# Mutating a nanobody against a bacterial cold-shock protein

A phenylalanine in a surface loop was the most distinctive residue of the site on the target, a bacterial cold-shock protein. The binder was a 119-residue nanobody. All structures and binding outcomes here were computed, not measured, and may be mistaken.

Target sequence: MATGVVKWFDGRKGYGFIMGPGGQDVFVHYSALVCDGFKVLRQGQEVEYDMHSTSKGLQALAVRALKRRATTAASQV

Starting nanobody: QVQLVESGGGLVQAGGSLRLSCAASGITSSINHEGWYRQAPGKERELVAGILVDSGPTYYADSVKGRFTISRDNAKNTVYLQMNSLKPEDTAVYYCAALAYLGTFKEYWGQGTQVTVSS

In silico complex, binder last:
Amino acid sequence: MATGVVKWFDGRKGYGFIMGPGGQDVFVHYSALVCDGFKVLRQGQEVEYDMHSTSKGLQALAVRALKRRATTAASQV
Amino acid sequence: QVQLVESGGGLVQAGGSLRLSCAASGITSSINHEGWYRQAPGKERELVAGILVDSGPTYYADSVKGRFTISRDNAKNTVYLQMNSLKPEDTAVYYCAALAYLGTFKEYWGQGTQVTVSS
């Protein structure tokens, strides 16, 4: 289980990259996203994922957003 | 702006089939994904099926895999949901939705169509 920040994601083509450990680019395909809505990620989104080494480089599987867990439900501006 | 108009809902017996349609108009070139959500009474709205408009791949909620099929007629800017082997648990208001990118992602929604599956 790794964490990282989405570098960019092309919603039309369904893929992008995560900035992984040590600044490594980790490829993410929309089919690897585990989410409740449309299969997209936003630039700057924090994610957790399973990192796999492939012949084409690092690839993320089981990608989940981390945005809302730590913020208090009562904290609102 | 994107406008979505869905049709095809109704009452059907368990085991039956329905096909929903959703016609899109407006700035449809900005749409990245289209899909169907549903909301049953007392439950949160959930994605049922989605399609990447340009490239064509589809994805589904686990609860409907193998029973529902999303498809798109690009010439008509219309997305369809074929619902087979319907169960009472599929009873919900079904919403057509589009995810568009216009400098930021925006979701557009239809008004919803009721699907009721009787046992």
């Amino acid at each position: 289980m790794a964490t990282g920040v989405v570098k960019w994601f092309d919603g039309r083509k369904g893929y992008g990259f995560i900035m992984g450990p040590g600044g490594q680019d980790v490829f993410v395909h929309y089919s690897a996203l585990v989410c409740d809505g449309f299969k997209v990620l936003r630039q700057g989104q924090e994610v957790e994922y399973d990192m796999h080494s492939t012949s084409k480089g690092l690839q993320a599987l089981a990608v989940r957003a981390l945005k809302r867990r730590a913020t208090t439900a009562a904290s609102q501006v | 702006q994107v406008q979505l108009v869905e049709s095809g809902g109704g009452l059907v017996q368990a085991g039956g089939s329905l096909r929903l349609s959703c016609a899109a108009s407006g700035i449809t070139s900005s749409i990245n994904h289209e899909g169907w959500y549903r909301q049953a009474p007392g439950k949160e709205r959930e994605l049922v099926a989605g399609i990447l408009v340009d490239s064509g791949p589809t994805y589904y909620a686990d609860s409907v895999k193998g029973r529902f099929t999303i498809s798109r007629d690009n010439a008509k800017n219309t997305v369809y949901l074929q619902m087979n082997s319907l169960k009472p648990e599929d009873t919900a208001v079904y919403y057509c939705a589009a995810l568009a990118y216009l400098g930021t992602f925006k979701e557009y929604w239809g008004q919803g169509t009721q699907v009721t599956v009787s046992s």

Numbering runs sequentially along each chain and follows no antibody scheme. At the start, that phenylalanine, target F38, was surrounded by binder H33, Y37, A97 and L99. Nearby, target R12 met binder S29, N32 and D54, while target Y30, in a helix, met binder L52, P57 and Y59. Every mutation was made in the binder, on the running best, which was initially the starting design.

Step 1. S29D changed a CDR1 serine whose backbone hydrogen-bonded to target R12. With this mutation, predicted affinity held about steady, and the starting design was kept. D29 only grazed R12. Aspartate can pair with arginine, but no salt bridge appeared here, and the loss of the backbone bond carried no evident cost.

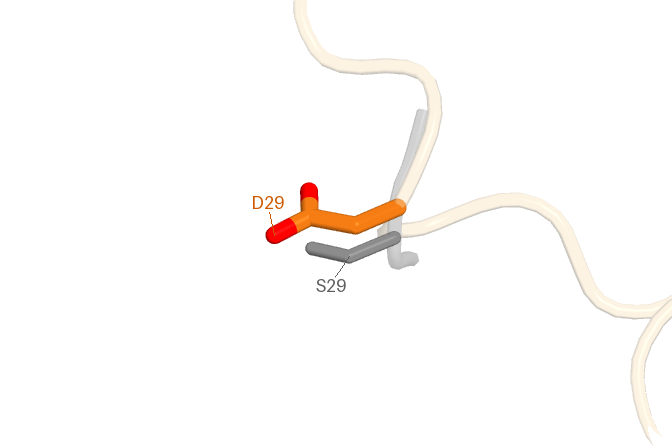
S29D is shown with the old side chain in gray and the new in orange, with no target residue (blue in the close-ups) near enough to be drawn. In every panel, a dashed line is a polar contact in that particular model; a bond that most other predictions lack is treated as absent in the text.

Step 2. P57Y replaced a CDR2 proline that rested against target Y30. Swapping in tyrosine left a weaker predicted binder, and it was dropped. The variant could not be placed reliably on the target, so its contacts were unknown. Two aromatic rings can stack, but a space that suited compact proline may have been too small for tyrosine.

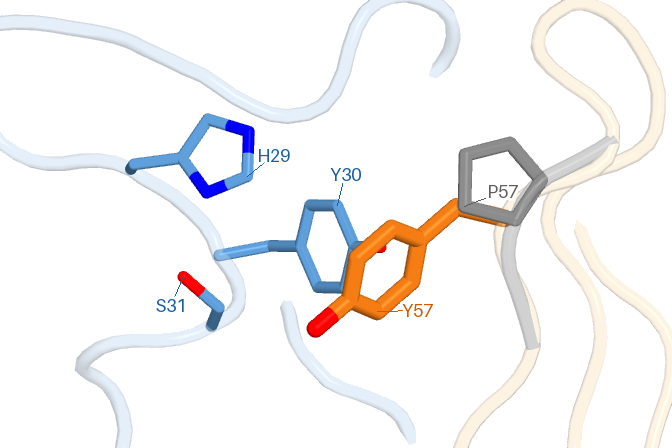
P57Y is overlaid on the earlier pose beside target H29, Y30 and S31.

Step 3. N32Q and A97I were made together. In CDR1, N32 lay against target G11 and R12 and hydrogen-bonded to R12, while A97 in CDR3 touched target F38. The calculation suggested much poorer binding, and the pair was discarded. No dependable complex emerged. The longer glutamine may have misplaced its amide, or the branched isoleucine may have crowded F38, but the two effects could not be separated.

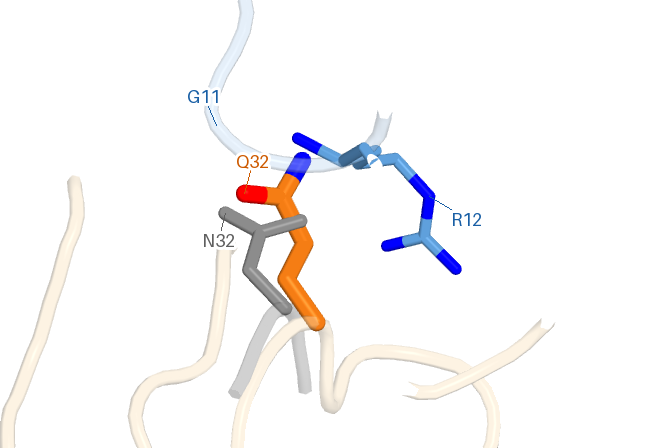
N32Q is overlaid on the earlier pose near target G11 and R12.

Step 4. H33N was combined with A98M. CDR1 residue H33 hydrogen-bonded to the backbone of target G11 and contacted F38, K39 and V40, whereas A98 in CDR3 only brushed F38. With these mutations, the binder's modelled hold loosened sharply, and neither was kept. The binding geometry became uncertain. Asparagine could still donate a hydrogen bond but offered less surface to F38, and the long methionine may have disturbed the base of CDR3.

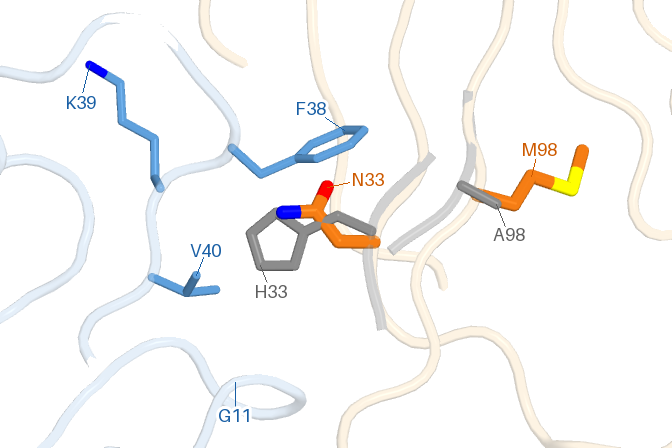
H33N and A98M are overlaid on the earlier pose with target G11, F38, K39 and V40.

Step 5. Y59S and L99S put serine at two positions. Y59 in CDR2 leaned on target Y30 and K39 and hydrogen-bonded to the K39 backbone, and L99 in CDR3 covered target F38 and V40. The predicted verdict on binding was strongly unfavorable, so the starting design stood. No trustworthy arrangement was found. Two small polar residues probably left much of this nonpolar surface uncovered, though the share of each was unknown.

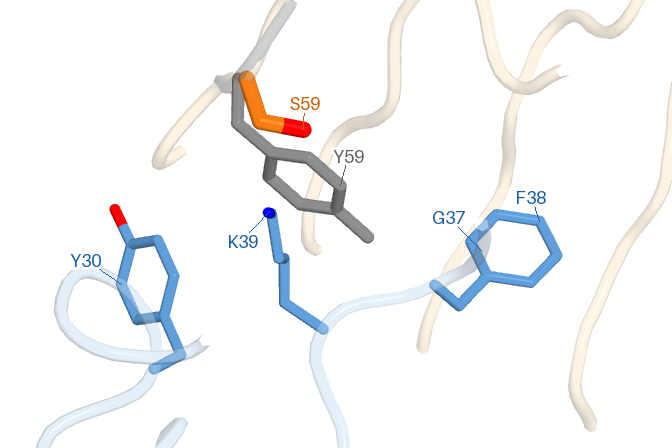
Y59S is overlaid on the earlier pose among target Y30, G37, F38 and K39.

Step 6. G35I added a side chain at the end of CDR1, where glycine had made only marginal contact with target F38. Relative to the running best, computed affinity decreased, and the mutation was set aside. The model did not settle on a pose. The absence of a side chain at this position may have been what left room for the F38 ring.

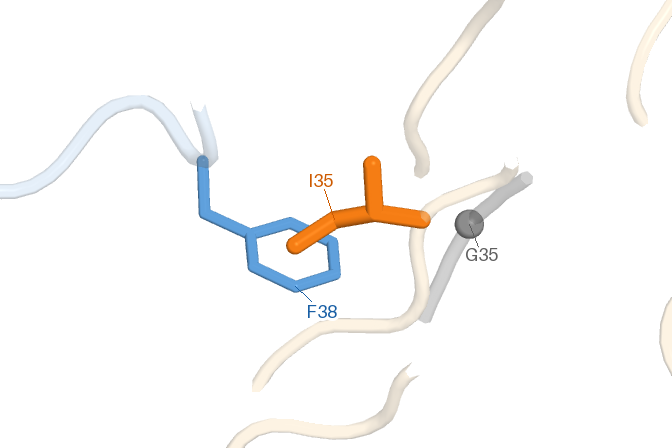
G35I is overlaid on the earlier pose next to target F38.

Step 7. A97F and L99M altered two CDR3 residues that touched target F38, with L99 also reaching V40. The binder's predicted affinity fell, and the pair was not retained. Its placement on the target was unreliable. Both new residues were hydrophobic, so shape was the likelier problem: phenylalanine is far larger than alanine, and flexible methionine fills space differently from leucine.

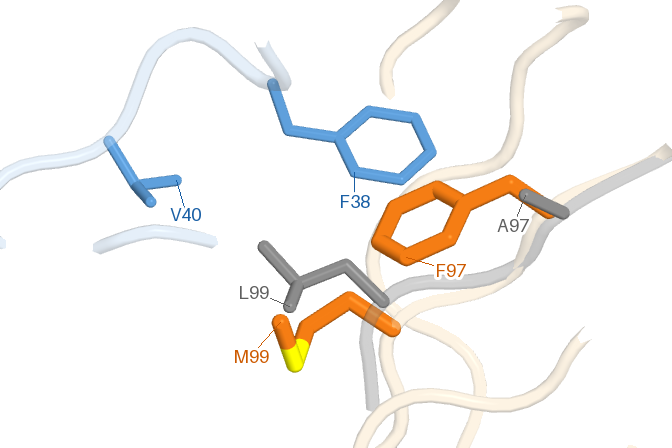
A97F and L99M are overlaid on the earlier pose near target F38 and V40.

Step 8. S29Y returned to the CDR1 serine whose backbone bonded to target R12. Swapping in tyrosine gave a stronger predicted binder, which became the running best. Y29 kept the same backbone hydrogen bond and added no new contact, so the contacts did not explain the gain. An effect on the conformation of CDR1 was one possibility.

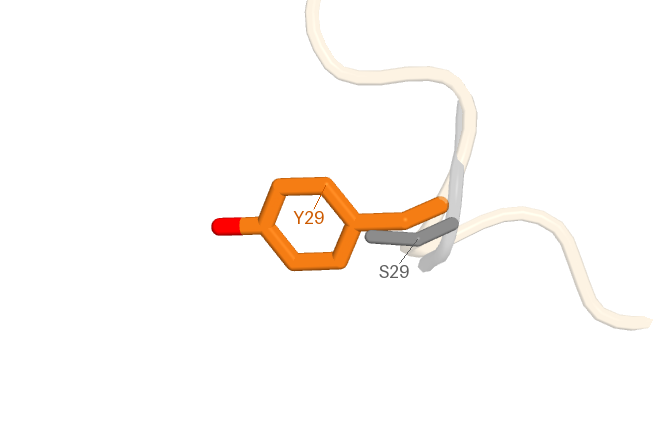
S29Y is shown with no target residue close enough to be drawn.

Step 9. E107F replaced a CDR3 glutamate at the fringe of target F38. Modelling suggested much poorer binding, and the S29Y design remained the running best. F107 did pack against F38, so the new contact gave no account of the loss. A bulky ring may have disturbed the other binder residues gathered there.

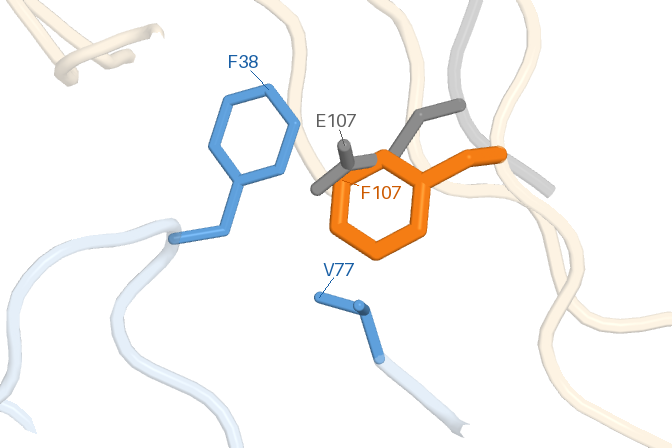
E107F is shown with target F38 and V77.

Step 10. Y59V shortened the CDR2 tyrosine, which in the running best touched target Y30, F38 and K39 and bonded to the K39 backbone. With valine, the predicted hold on the target loosened, and tyrosine was kept. The binder adopted a different pose, with V59 against target H29 and Y30. Valine lacked both the reach and the hydroxyl of tyrosine, which probably cost it the link to the F38 loop.

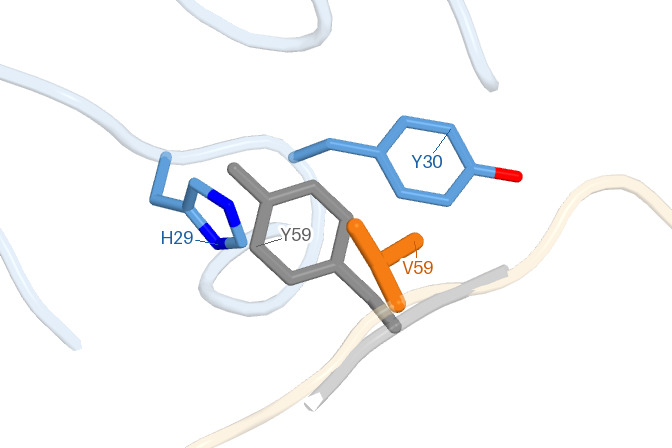
Y59V is shown near target H29 and Y30, with the old binder overlaid on the new pose.

Step 11. A97T and F105L changed two CDR3 residues, the alanine against target F38 and the phenylalanine against target R42. The computed verdict was strongly unfavorable, and both were dropped. No credible pose was obtained. Threonine brought a branch and a hydroxyl close to F38, while leucine removed a flat ring of the kind that lies well against arginine. Either could have been responsible.

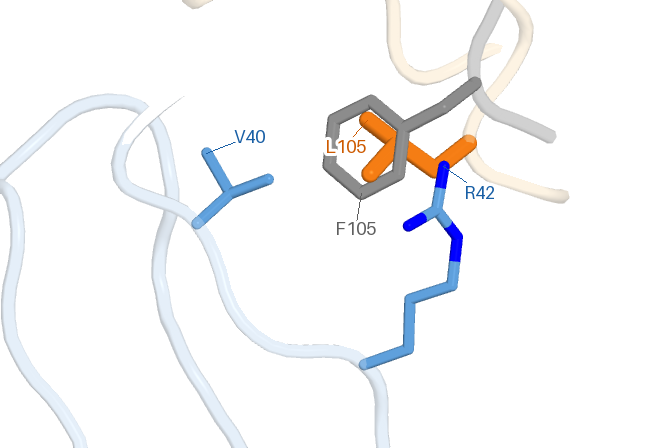
F105L is shown beside target V40 and R42.

Step 12. F105I changed only the CDR3 ring that lay against target R42. Predicted affinity decreased relative to the running best, which stayed in place. I105 still touched R42, and binder S55 gained a hydrogen bond to the backbone of target R12, but binder H33 lost its contact with target K39. An aliphatic side chain seemed an incomplete substitute for the aromatic ring.

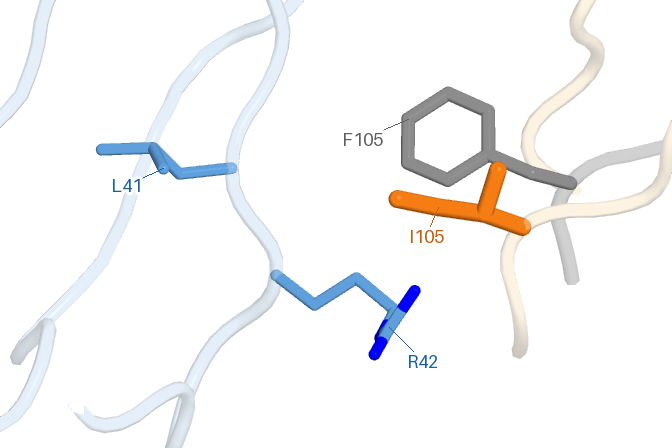
F105I is shown beside target L41 and R42.

Step 13. E107T revisited the CDR3 glutamate that skirted target F38. The binder's predicted affinity rose, and E107T joined S29Y in the running best. T107 also made little contact with F38, so the gain had no clear source at the interface. Removing the charge could not be the whole reason, since phenylalanine had removed it too. The small size and strand preference of threonine may have suited this position.

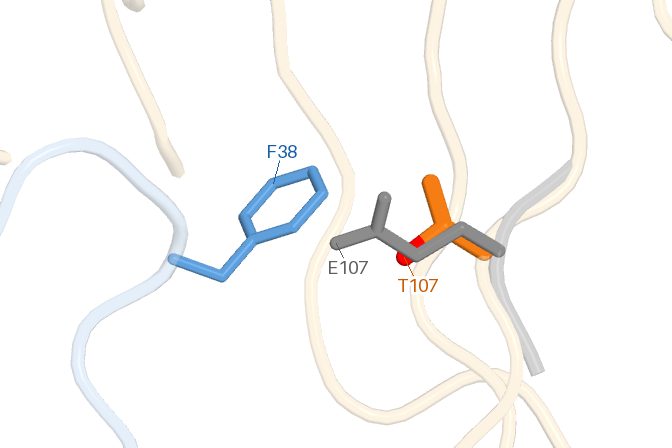
E107T is shown near target F38.

Step 14. S55R was paired with L99F. S55 in CDR2 lay just within reach of target R12, and L99 sat against target F38 and V40. Swapping in both left a much weaker predicted binder, which was discarded. No convincing complex formed in the model. The new arginine may have been repelled by R12, and phenylalanine may have overfilled the space held by leucine.

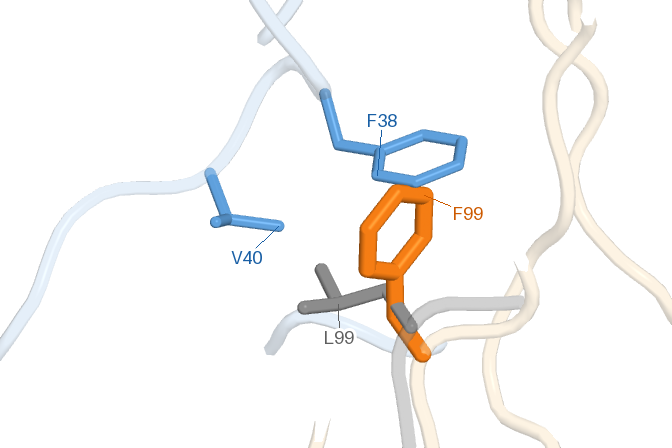
L99F is overlaid on the earlier pose with target F38 and V40.

Step 15. H33D and P57A were introduced together. H33 bonded to the target G11 backbone and touched F38, K39 and V40, while P57 contacted target Y30. The calculation pointed to much poorer binding, and the running best was unchanged. The pose was unresolved. Burying a carboxylate beside F38 would be costly, which made H33D the more plausible cause, although it was not tested alone.

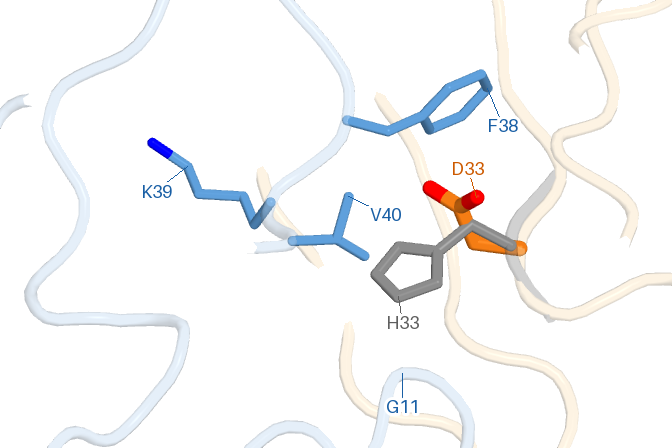
H33D is overlaid on the earlier pose among target G11, F38, K39 and V40.

Step 16. Y29D and Y59E exchanged two tyrosines for acidic residues. Y29 bonded to target R12 through its backbone, and Y59 spanned target Y30, F38 and K39, with a bond to the K39 backbone. The modelled hold loosened greatly, and both tyrosines were kept. The variant had no well-defined position on the target. Aspartate presumably gave up the benefit of Y29, and glutamate offered no ring for Y30 and F38. The nearby positive charges of R12 and K39 apparently did not compensate.

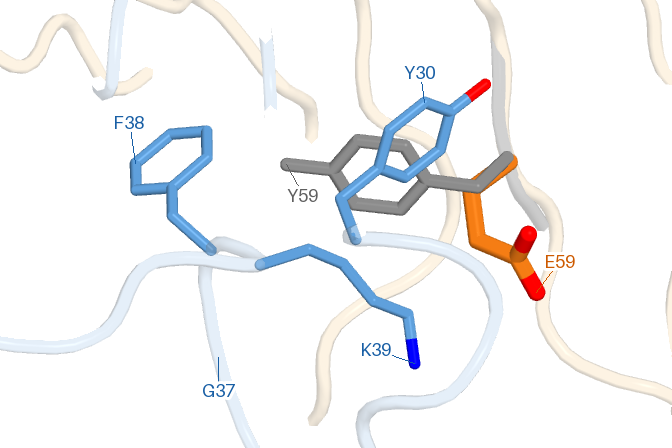
Y59E is overlaid on the earlier pose among target Y30, G37, F38 and K39.

Step 17. P57A was combined with F105Y. P57 rested on target Y30, and F105 now touched both target V40 and R42. The predicted verdict was favorable, and both mutations entered the running best. A57 still contacted Y30. Y105 stayed against R42 and gained a hydrogen bond to the target G11 backbone, while binder D54 added packing against target R12. Keeping the ring and adding a hydroxyl offered a plausible explanation, but neither mutation was isolated. The result also strengthened the suspicion that H33D had caused the loss in step 15.

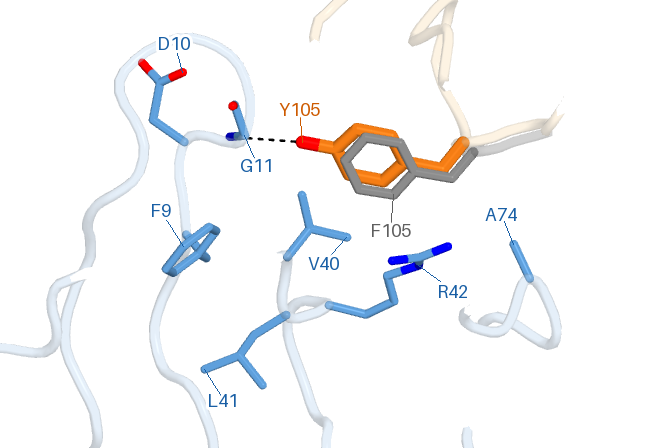
F105Y is shown with nearby target residues, including G11, V40 and R42.

Step 18. Y59H put a smaller, more polar ring in place of the tyrosine that touched target Y30, F38 and K39 and bonded to the K39 backbone. Against the running best, computed affinity decreased steeply, and the variant was dropped. Its pose could not be established. Histidine was probably too short to reproduce the tyrosine's contacts in this arrangement.

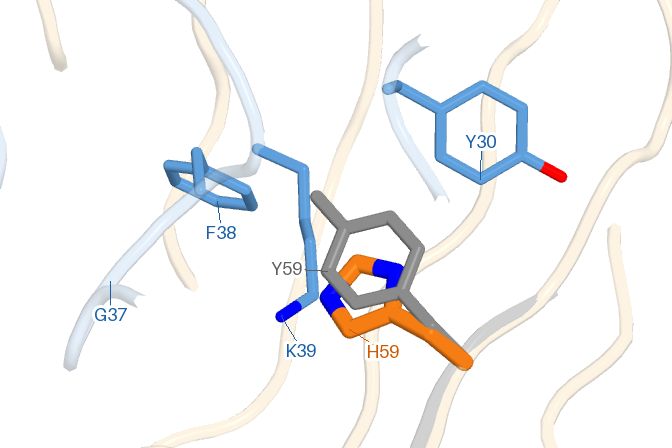
Y59H is overlaid on the earlier pose among target Y30, G37, F38 and K39.

Step 19. H33I and Y59H were made together. H33 bonded to the target G11 backbone and touched F38, K39 and V40, while Y59 contacted target Y30, F38 and K39 and bonded to the K39 backbone. The binder's predicted affinity rose, and the variant became the running best. The pose shifted, placing I33 against target Y30 and F38, and H59 against target H29 and S31. The binder's framework became more involved: Y37 hydrogen-bonded to the target G37 backbone, R45 formed a salt bridge with target D36, and L47 moved from target G37 to S31. Binder Y29 lost its bond to target R12, and D54 lost its packing there while keeping its salt bridge. Since Y59H alone had fared badly, H33I made the difference in this background, perhaps by seating a nonpolar side chain between two target rings in a pose that accommodated histidine. H33I was never tested with Y59 retained.

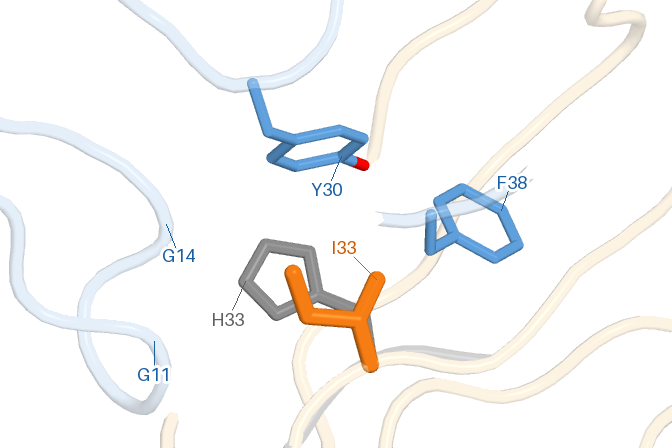
H33I is shown with target G11, G14, Y30 and F38, with the old binder overlaid on the new pose.

The design from step 19 was the best overall, carrying S29Y, H33I, P57A, Y59H, F105Y and E107T. It was predicted to bind far better than the starting nanobody, and its interface was modelled with confidence.

Final nanobody: QVQLVESGGGLVQAGGSLRLSCAASGITYSINIEGWYRQAPGKERELVAGILVDSGATHYADSVKGRFTISRDNAKNTVYLQMNSLKPEDTAVYYCAALAYLGTYKTYWGQGTQVTVSS

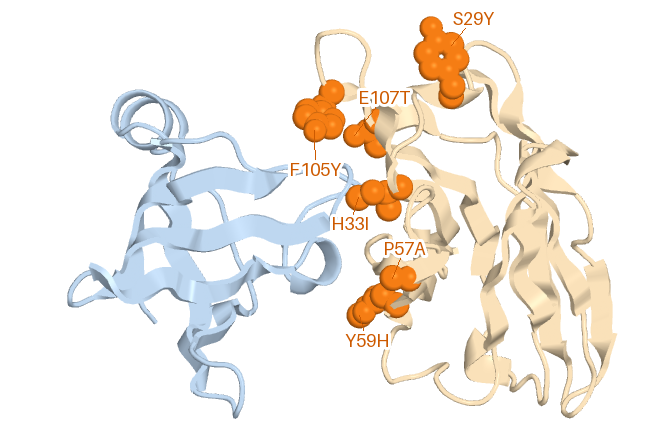
The whole final complex is shown with the target in pale blue, the binder in pale orange and the side chains that differ from the start as orange spheres.

The predictions favored a close-fitting, largely nonpolar pocket for target F38, formed in the final design by binder I33, Y37, L47, A97 and L99. Small residues appeared to matter as much as large ones. Isoleucine at binder position 35 and phenylalanine at 107 were each unfavorable, as was every variant that enlarged A97 or replaced L99, although those always carried two mutations. Small, polar T107 suited the rim, where it ended up hydrogen-bonded to the F38 backbone.

Around that pocket, the favored design met the target's charges and backbone with matching polar groups. Binder D54 paired with target R12, and binder R45 with target D36. Binder N32 bonded to the R12 backbone, Y37 to the G37 backbone and Y105 to the G11 backbone. An aromatic ring at binder position 105 was preferred to an aliphatic side chain, and tyrosine at 29 was favored in the earlier pose for reasons that remained unclear.

At target Y30, the predictions favored nonpolar contact from binder I33 and L52, with a compact residue at 57. Binder position 59 called for tyrosine while H33 was present, and histidine there was favorable only alongside I33. The changes to avoid were added bulk around target F38 and Y30 and, on the weaker evidence of paired mutations, small polar or acidic residues in place of the side chains covering those rings.